The surface this antibody covers is made largely of helices, with strands and loops alongside. It belongs to a tail tube GTA-gp10-like protein, and it offers a hydrophobic patch, exposed backbone groups and a scattering of charges, many of them acidic. The binder is an Fv, the paired variable domains of a heavy chain (HC) and a light chain (LC).

The target sequence: MAIEEKPFPLDVNEARGEVALWVDDVPLVLAAEMGRLSAVSTRLQCKSLNDLFLRLSDVEAAATVAGIELLTVKGKPLEAITKLKLKHFGDCRVAFLAVLAHHFDGEDPGNVEAADKAA

The starting design: VH: QVQLQESGPGLVKPSETLSLTCTVSGGKFRYRVWSWIRQPPGKGLEWIGYIMGDIVSYYNPSLKSRVTISVDTAKNQFSLNLNSVTAADTAVYYCARIQLINSPSIGTFEVLDVWGQGTPVTVSS VL: DIVMTQSPLSLPVTPGEPASMSCRSSQSLEASFGINKLDWYLQKPGQSPQLLIYLASNRASGVSDRFSGSGSGTNFTLKISRVEAEDVGVYYCMQTLQVPTTFGPGTKVDIK

The two are predicted to dock like this:
């Protein structure tokens, strides 16, 4: 049986490095330009850029909440946080990695192959 | 097209360090997510960990105290070091790339899209 | 850890006929929005594993529509509508809901 697909209801600009994320039933669009990364670093009191990246890539509650709140460019991040459970942390981690990959590479998020192309 | 090739010794003595290298060719190396997976004889595959760039690494908690994954960007290589090996570490070891996919209909997820052919390692006196 | 099991472990097939195999998880793989974090990989003899199905039912690029995945929660099925000789190999399911990511033991598909 094919997955009953519900299209992602927010516009995702992959050329700008935007990344789609579901937390429970809450859709979010994340992006990591330097200002947003700086805000997360300040919130978490990170000692370095490396420390920030490790915190976002780990399964950690404080960093995950900060990432959702401060990296969201579209959607309702506070609603997502109220629904956040341990089973959602994996998706958050992958989304944070994808956003960071775009920031490092300077290329389209297409270094991350789109699922439509995989279909 | 990206190709991965494992290399290293096939026999390691107990208590020593297992060191394997994966050489990446035919594609971009920097700022990709690289992983190691192993399969003991007659058992399922076990994920060991990954590294992105030379900074972000994450390890299977069952191995975290003994494992290090590192990169050598000059050689397009990433490596596995597993300390204090025992017979339980006998396995075929694979390197693989984690591809991050940002789907506008599904969200963002990960898959293991390119694998090496695997290298057998035996831990024996 | 989430334990993955597969059945059968060995699946002899006849070309032209359908084939089916199962994957079970020790806990639900359902994440946000009903999406199940289960992937299928095929390792053909002498080759590296290749992605076949992602997120339970989505075919990877270049994968024949003879392959279909289904299931949810703890029970998942991979079906081949008409087996071809090139389909021989070991089929693994893998969960990505929780770290550590874990695999099933594989179903070995061989021609009778």
């Amino acid at each position: 049986m094919a997955i009953e697909e519900k299209p992602f209801p927010l516009d995702v600009n992959e050329a700008r490095g935007e990344v789609a994320l579901w937390v429970d039933d809450v859709p979010l669009v994340l992006a990591a330009e330097m200002g947003r990364l700086s805000a997360v670093s300040t919130r978490l009191q990170c000692k370095s850029l490396n420390d920030l990246f490790l915190r976002l890539s780990d399964v950690e509650a404080a960093a995950t909440v900060a990432g959702i709140e401060l990296l969201t460019v579209k959607g309702k991040p506070l609603e997502a946080i109220t629904k956040l459970k341990l089973k959602h942390f994996g998706d958050c981690r992958v989304a944070f990695l994808a956003v960071l990959a775009h920031h490092f590479d300077g290329e389209d998020p297409g270094n991350v192959e789109a699922a439509d192309k995989a279909a | 097209q990206v190709q991965l090739q494992e290399s290293g010794p096939g026999l390691v003595k107990p208590s020593e360090t297992l060191s394997l290298t994966c050489t990446v060719s035919g594609g971009k190396f920097r700022y990709r997510v690289w992983s190691w997976i192993r399969q003991p004889p007659g058992k399922g595959l076990e994920w060991i960990g990954y590294i992105m760039g030379d900074i972000v690494s994450y390890y299977n908690p069952s191995l975290k105290s003994r494992v290090t994954i590192s990169v050598d960007t000059a050689k397009n290589q990433f490596s596995l070091n597993l300390n204090s090996v025992t017979a339980a570490d006998t396995a075929v070891y694979y390197c693989a790339r984690i591809q991050l996919i940002n789907s506008p209909s599904i969200g963002t997820f990960e898959v293991l899209d390119v694998w090496g052919q695997g290298t057998p390692v035996t831990v024996s006196s | 850890d989430i334990v993955m099991t597969q059945s059968p472990l060995s699946l002899p097939v006849t070309p032209g006929e359908p084939a089916s195999m199962s994957c079970r998880s020790s806990q639900s793989l359902e994440a946000s929005f009903g999406i199940n974090k289960l992937d299928w990989y095929l390792q053909k003899p002498g080759q590296s594993p290749q992605l076949l199905i992602y997120l339970a039912s989505n075919r990877a690029s270049g994968v024949s529509d003879r392959f279909s995945g289904s299931g949810s929660g703890t029970n998942f099925t991979l079906k081949i509508s008409r087996v071809e000789a090139e389909d021989v190999g070991v089929y693994y399911c893998m969960q990505t809901l929780q770290v550590p990511t874990t695999f099933g033991p594989g179903t070995k598909v061989d021609i009778k």

Numbering runs sequentially along each chain. Binder residues carry HC or LC, and unlabelled residues are the target's. Each trial modifies the best design so far, called the template. All structures, and all verdicts on binding, are computed rather than measured.

Trial 1 makes the replacement HC L100H in the third heavy-chain loop, where the leucine rests against the target's Leu97, Ala98 and Val112. Once it is introduced, the predicted interaction weakens sharply, and the template stays. The variant cannot be placed on the target with confidence. A polar imidazole ring is probably a poor partner for three nonpolar side chains.

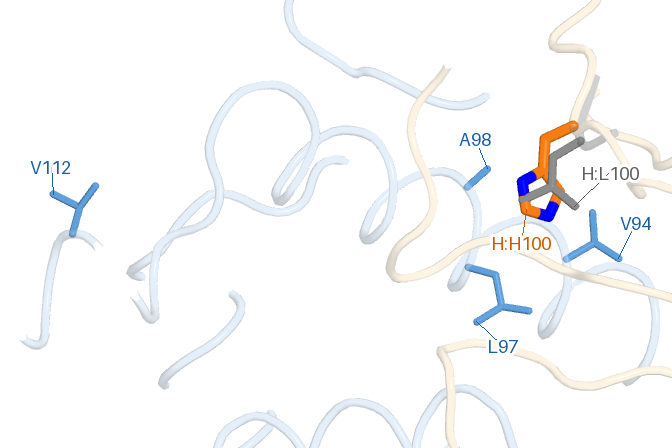
HC L100H beside Val94, Leu97, Ala98 and Val112, with the old side chain in gray, the new one in orange and target residues in blue. Only one of the repeated predictions is pictured each time, with dashes for its possible hydrogen bonds; the description keeps to bonds found in a majority of the models.

Trial 2 tries LC F33M in the first light-chain loop. The phenylalanine touches Lys6 and Trp22 and shares a backbone hydrogen bond with Asp24. With methionine there, the modelled complex is much tighter, and this becomes the template. The Trp22 contact and backbone bond survive, while Asp25 takes the place of Lys6. Elsewhere, HC Met52 shifts from Leu97 to Ala101, and HC Ser105 gains packing against Glu5. A flexible side chain may fit this spot more easily than a rigid ring.

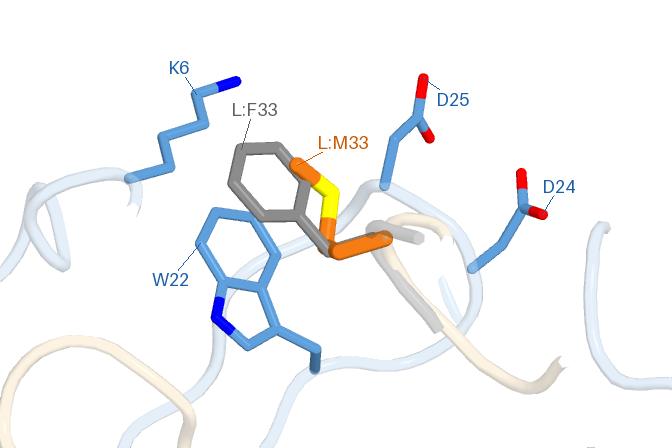
LC F33M with Lys6, Trp22, Asp24 and Asp25.

Trial 3 combines HC T108K, LC S32K and LC R59F. HC Thr108 hydrogen-bonds to the backbone of Ala20 and sits against Val94 and Ala95. LC Ser32 bonds to the backbone of Trp22 and Asp24, while LC Arg59 only grazes Met1. The variant is expected to be far less able to bind, and is dropped. No reliable pose emerges. Long, charged lysines may not fit where small polar residues approach the backbone, though no single replacement can be blamed.

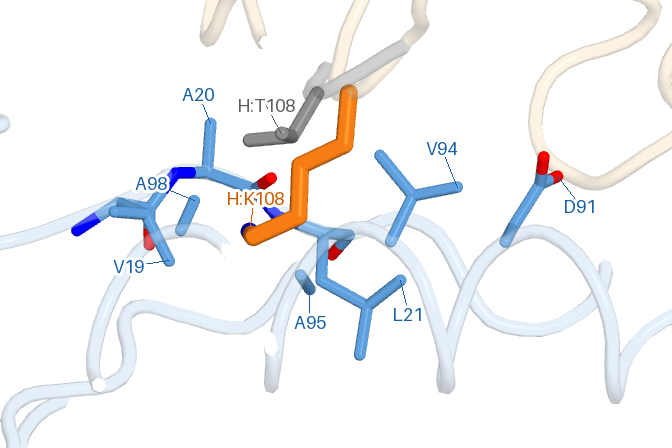
HC T108K laid onto the earlier design's pose, near Val19, Ala20, Val94 and Ala95.

Trial 4 makes LC S32G alone. Besides its two hydrogen bonds, the serine nestles against Trp22, Val23 and Asp24. Predicted binding deteriorates greatly, so the serine stays. There is no trustworthy pose to inspect, but glycine removes the hydroxyl and loosens the backbone, either of which could undo this close fit.

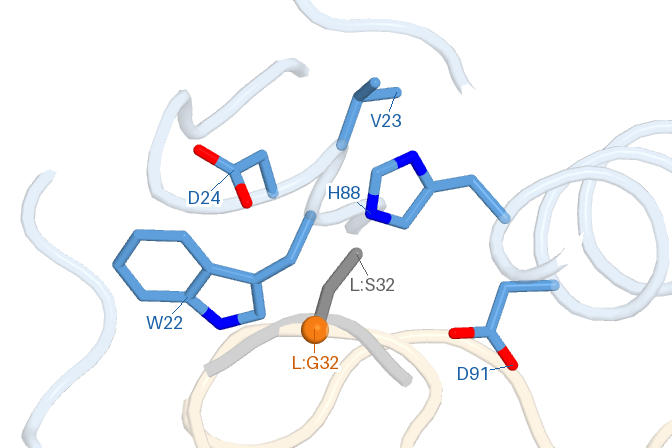
LC S32G laid onto the earlier design's pose, near Trp22, Val23 and Asp24.

Trial 5 introduces LC V99D in the third light-chain loop, where the valine leans on Arg93. Carrying it, the binder is predicted to bind far worse than the template, which is retained. The aspartate does form a salt bridge with Arg93, while HC Met52 regains Leu97 and HC Thr108 loses its backbone-to-backbone bond with Ala20. Perhaps the new charge pair cannot repay the cost of stripping water from a carboxylate.

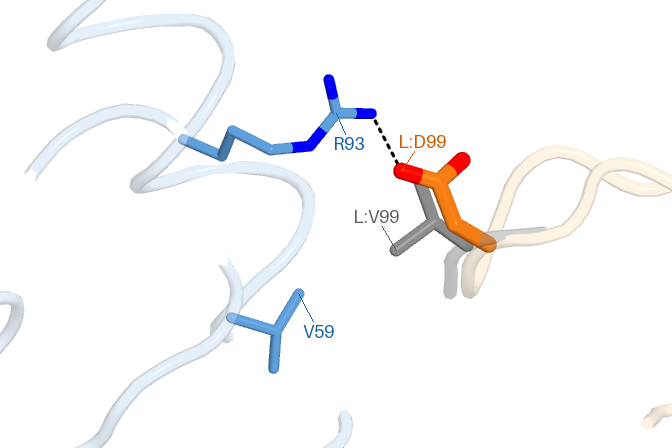
LC V99D with Val59 and Arg93.

Trial 6 brings together HC Y31H, LC A31Y and LC V99W. The tyrosine lies against Phe104 and Asp105, the alanine brushes Lys87, His88 and Asp91, and the valine meets Arg93. Once these are introduced, the computed interaction weakens severely, and none is kept. The binder's placement is uncertain. Two large aromatics may crowd the light-chain side, although the lost tyrosine could also matter.

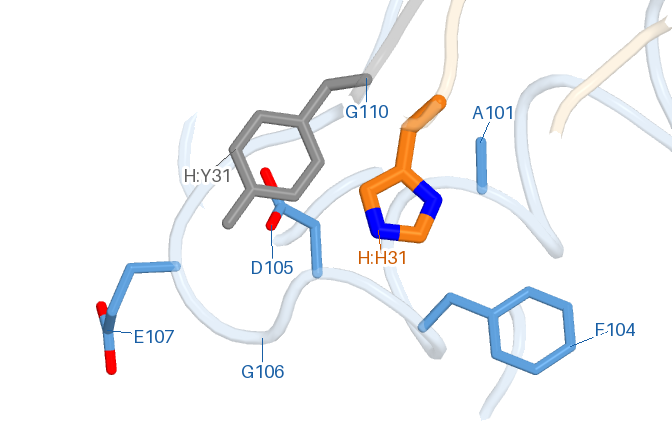
HC Y31H with Ala101, Phe104 and Asp105.

Trial 7 tests HC Y50V, HC V56F and HC T108L. The tyrosine hydrogen-bonds to Arg93 and touches Leu97, the valine contacts Phe53, and the threonine holds the Ala20 backbone. With these replacements the modelled complex is much weaker, and the template stands. Neither HC Val50 nor HC Phe56 finds a lasting contact. HC Leu108 packs against Val94, Ala95 and Ala98 but makes no bonds to Ala20, and contacts with Asn50 and Glu18 disappear elsewhere. Extra hydrophobic surface seems a poor trade for these specific interactions.

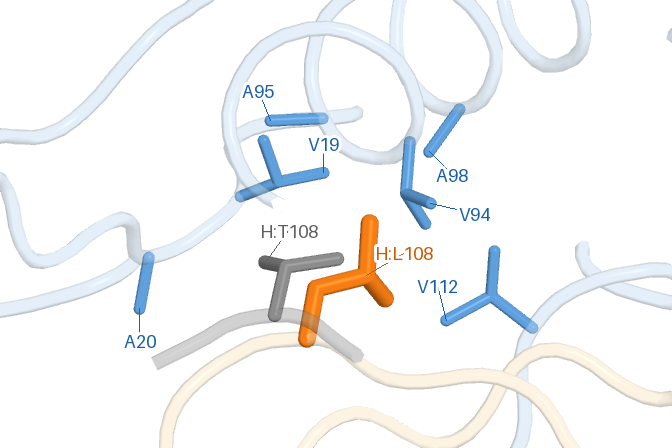
HC T108L with Ala20, Val94, Ala95 and Ala98.

Trial 8 makes HC R30K, HC I55V and HC F109L. The arginine has no stable partner, the isoleucine touches Asn50, Phe53 and Phe104, and the phenylalanine just reaches Val94. This variant is predicted to be much less able to bind, and is set aside. HC Lys30 only skims Asp108, HC Val55 only skims Leu54, and HC Leu109 holds nothing steadily. Hydrogen bonds to the backbone of Phe8, Glu18 and Ala20 are also lost, suggesting that even conservative replacements can together unsettle an interface.

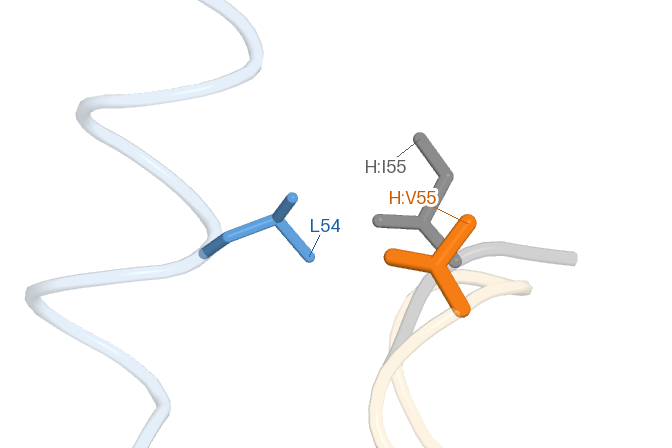
HC I55V beside Leu54, with the old binder laid onto the new pose.

Trial 9 tries LC Y54L, at a framework position with no persistent target contact in the template. Computed binding deteriorates, so the tyrosine remains. The leucine has no persistent contact either, and the contacts do not explain the loss.

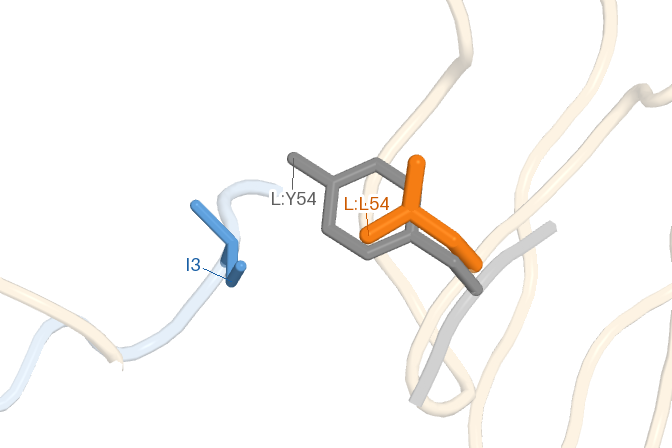
LC Y54L with Ile3.

Trial 10 introduces HC N102D. The asparagine hydrogen-bonds to the backbone of Glu18 and Ala20 and rests on Val19. Carrying aspartate, the binder is expected to bind far worse than the template, and the change is discarded. No dependable pose is found. Aspartate has nearly the same shape, but it lacks the amide's hydrogen-bond donor and brings a negative charge near Glu14 and Glu18, both likely penalties.

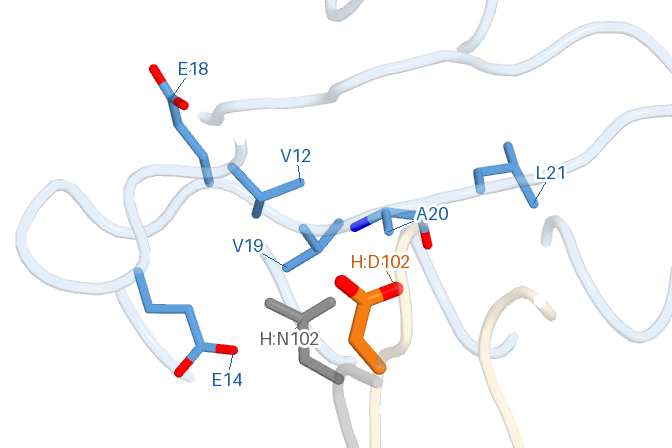
HC N102D laid onto the earlier design's pose, near Glu14, Glu18, Val19 and Ala20.

Trial 11 makes LC R59G, removing a side chain that hardly reaches Met1. Once it is introduced, the predicted interaction persists about unaltered, and the template keeps its arginine. The glycine makes no steady contact, while HC Tyr31 gains a backbone hydrogen bond to Asn111. The arginine appears to contribute little.

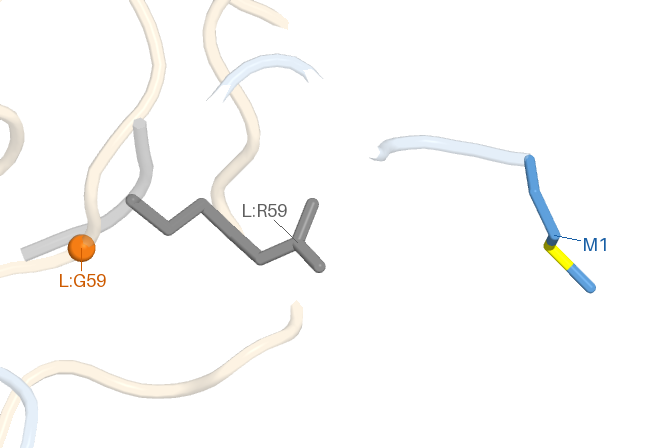
LC R59G with Met1.

Trial 12 combines HC Y31N, HC P104K and HC S105I. The tyrosine contacts Phe104 and Asp105, the proline shares a backbone bond with Phe8, and the serine hydrogen-bonds to Glu5. With all three in place the modelled complex is tighter, and it becomes the template. HC Asn31 keeps Asp105 and adds a backbone hydrogen bond to Asn111. HC Lys104 preserves the Phe8 bond and reaches Glu14, while HC Ile105 settles against Ile3 and Glu4. A lysine plausibly suits this acidic neighborhood, but the credit belongs to the group.

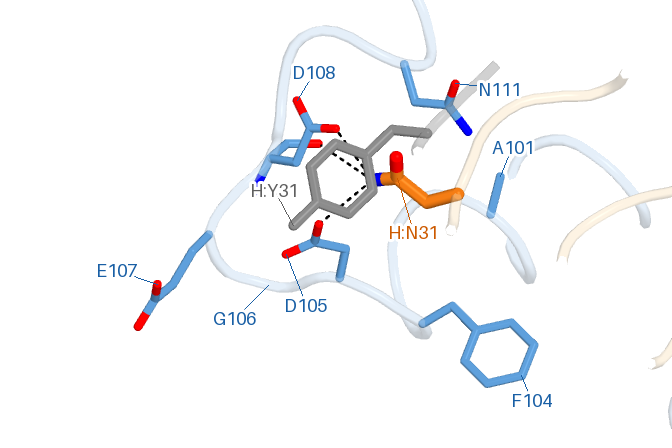
HC Y31N with Phe104, Asp105 and Asn111.

Trial 13 tests HC N102Q, HC E110A and LC L97F. In this template the asparagine bonds to the backbone of Glu18, Ala20 and Glu113, the glutamate lies against Val94, and the leucine lightly touches Lys87 and Gly90. The variant is predicted to be better able to bind, and all three replacements are carried forward. HC Gln102 gives up Glu18 but keeps Ala20 and Glu113, adding a hydrogen bond to Glu14 and a backbone bond with Ala115. HC Ala110 still meets Val94, and LC Phe97 packs against Lys87.

Glutamine retains the neutral amide that aspartate lacked and reaches farther, which may help, though its effect is not isolated. A few contacts lapse, including the backbone-to-backbone bond between HC Thr108 and Ala20, so losing that bond is unlikely by itself to explain earlier setbacks.

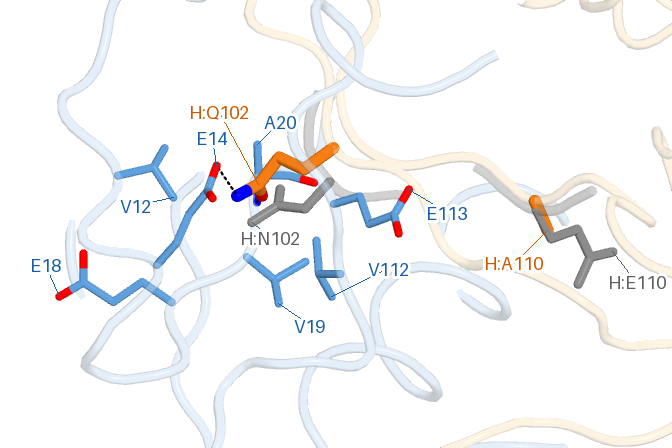
HC N102Q and HC E110A with Glu14, Val19, Ala20 and Glu113.

Trial 14 makes HC Y50N, HC L100F and HC F109W. The tyrosine engages Arg93 and Leu97, the leucine covers Leu97 and Ala98, and the phenylalanine grazes Val94 and Ala115. Predicted binding deteriorates, and the template is unchanged. HC Phe100 adds Val94 and Val112 to its contacts, but HC Trp109 gains nothing and HC Asn50 loses both partners, which HC Tyr58 picks up. Packing by HC Gln102 on Val19 and HC Ala110 on Val94 also goes. The missing tyrosine or the added bulk could be responsible.

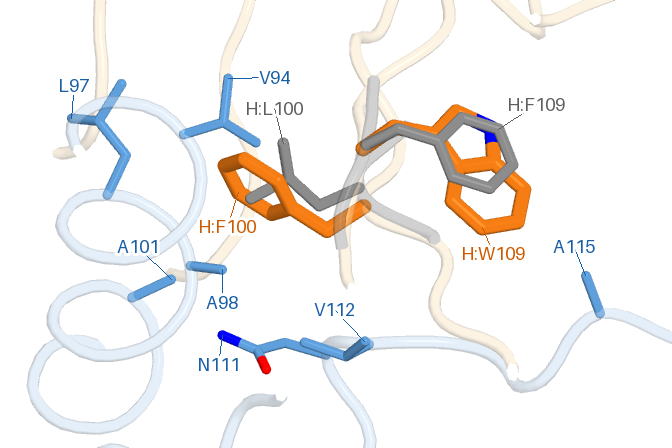
HC L100F and HC F109W with Val94, Leu97, Ala98 and Val112.

The best design overall comes from trial 13. It carries HC Y31N, N102Q, P104K, S105I and E110A, together with LC F33M and L97F. It is predicted to bind far better than the starting design, and its interface is modelled with confidence.

The final design: VH: QVQLQESGPGLVKPSETLSLTCTVSGGKFRNRVWSWIRQPPGKGLEWIGYIMGDIVSYYNPSLKSRVTISVDTAKNQFSLNLNSVTAADTAVYYCARIQLIQSKIIGTFAVLDVWGQGTPVTVSS VL: DIVMTQSPLSLPVTPGEPASMSCRSSQSLEASMGINKLDWYLQKPGQSPQLLIYLASNRASGVSDRFSGSGSGTNFTLKISRVEAEDVGVYYCMQTFQVPTTFGPGTKVDIK

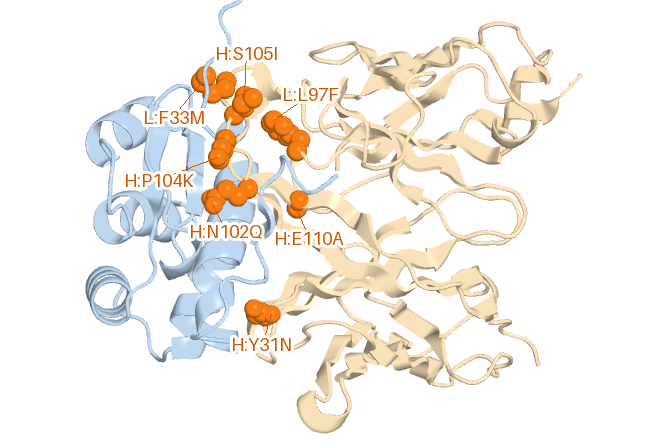
The whole final complex, with the target in pale blue, the binder in pale orange and side chains that differ from the start as orange spheres.

For this target, the predictions favor a third heavy-chain loop that pairs hydrophobic packing with hydrogen bonds to exposed backbone. That means nonpolar HC Leu100 on Leu97 and Ala98, a neutral amide at HC 102 near Glu14 and Ala20, and small, polar HC Thr108 beside Ala20. On the helices, they favor keeping HC Tyr50 at Arg93, with hydrophobic HC Met52, HC Ile55 and HC Val56 alongside. In the light chain, they favor serine at LC 32 and flexible methionine at LC 33 along Trp22 to Asp25, and a compact nonpolar residue at LC 99.

They argue against histidine at HC 100, glycine at LC 32, and a negative charge at HC 102 or LC 99, even where a salt bridge can form. Larger residues at HC 108 and LC 32, and smaller ones at HC 50 and HC 55, also look risky, although those were tried only alongside other replacements.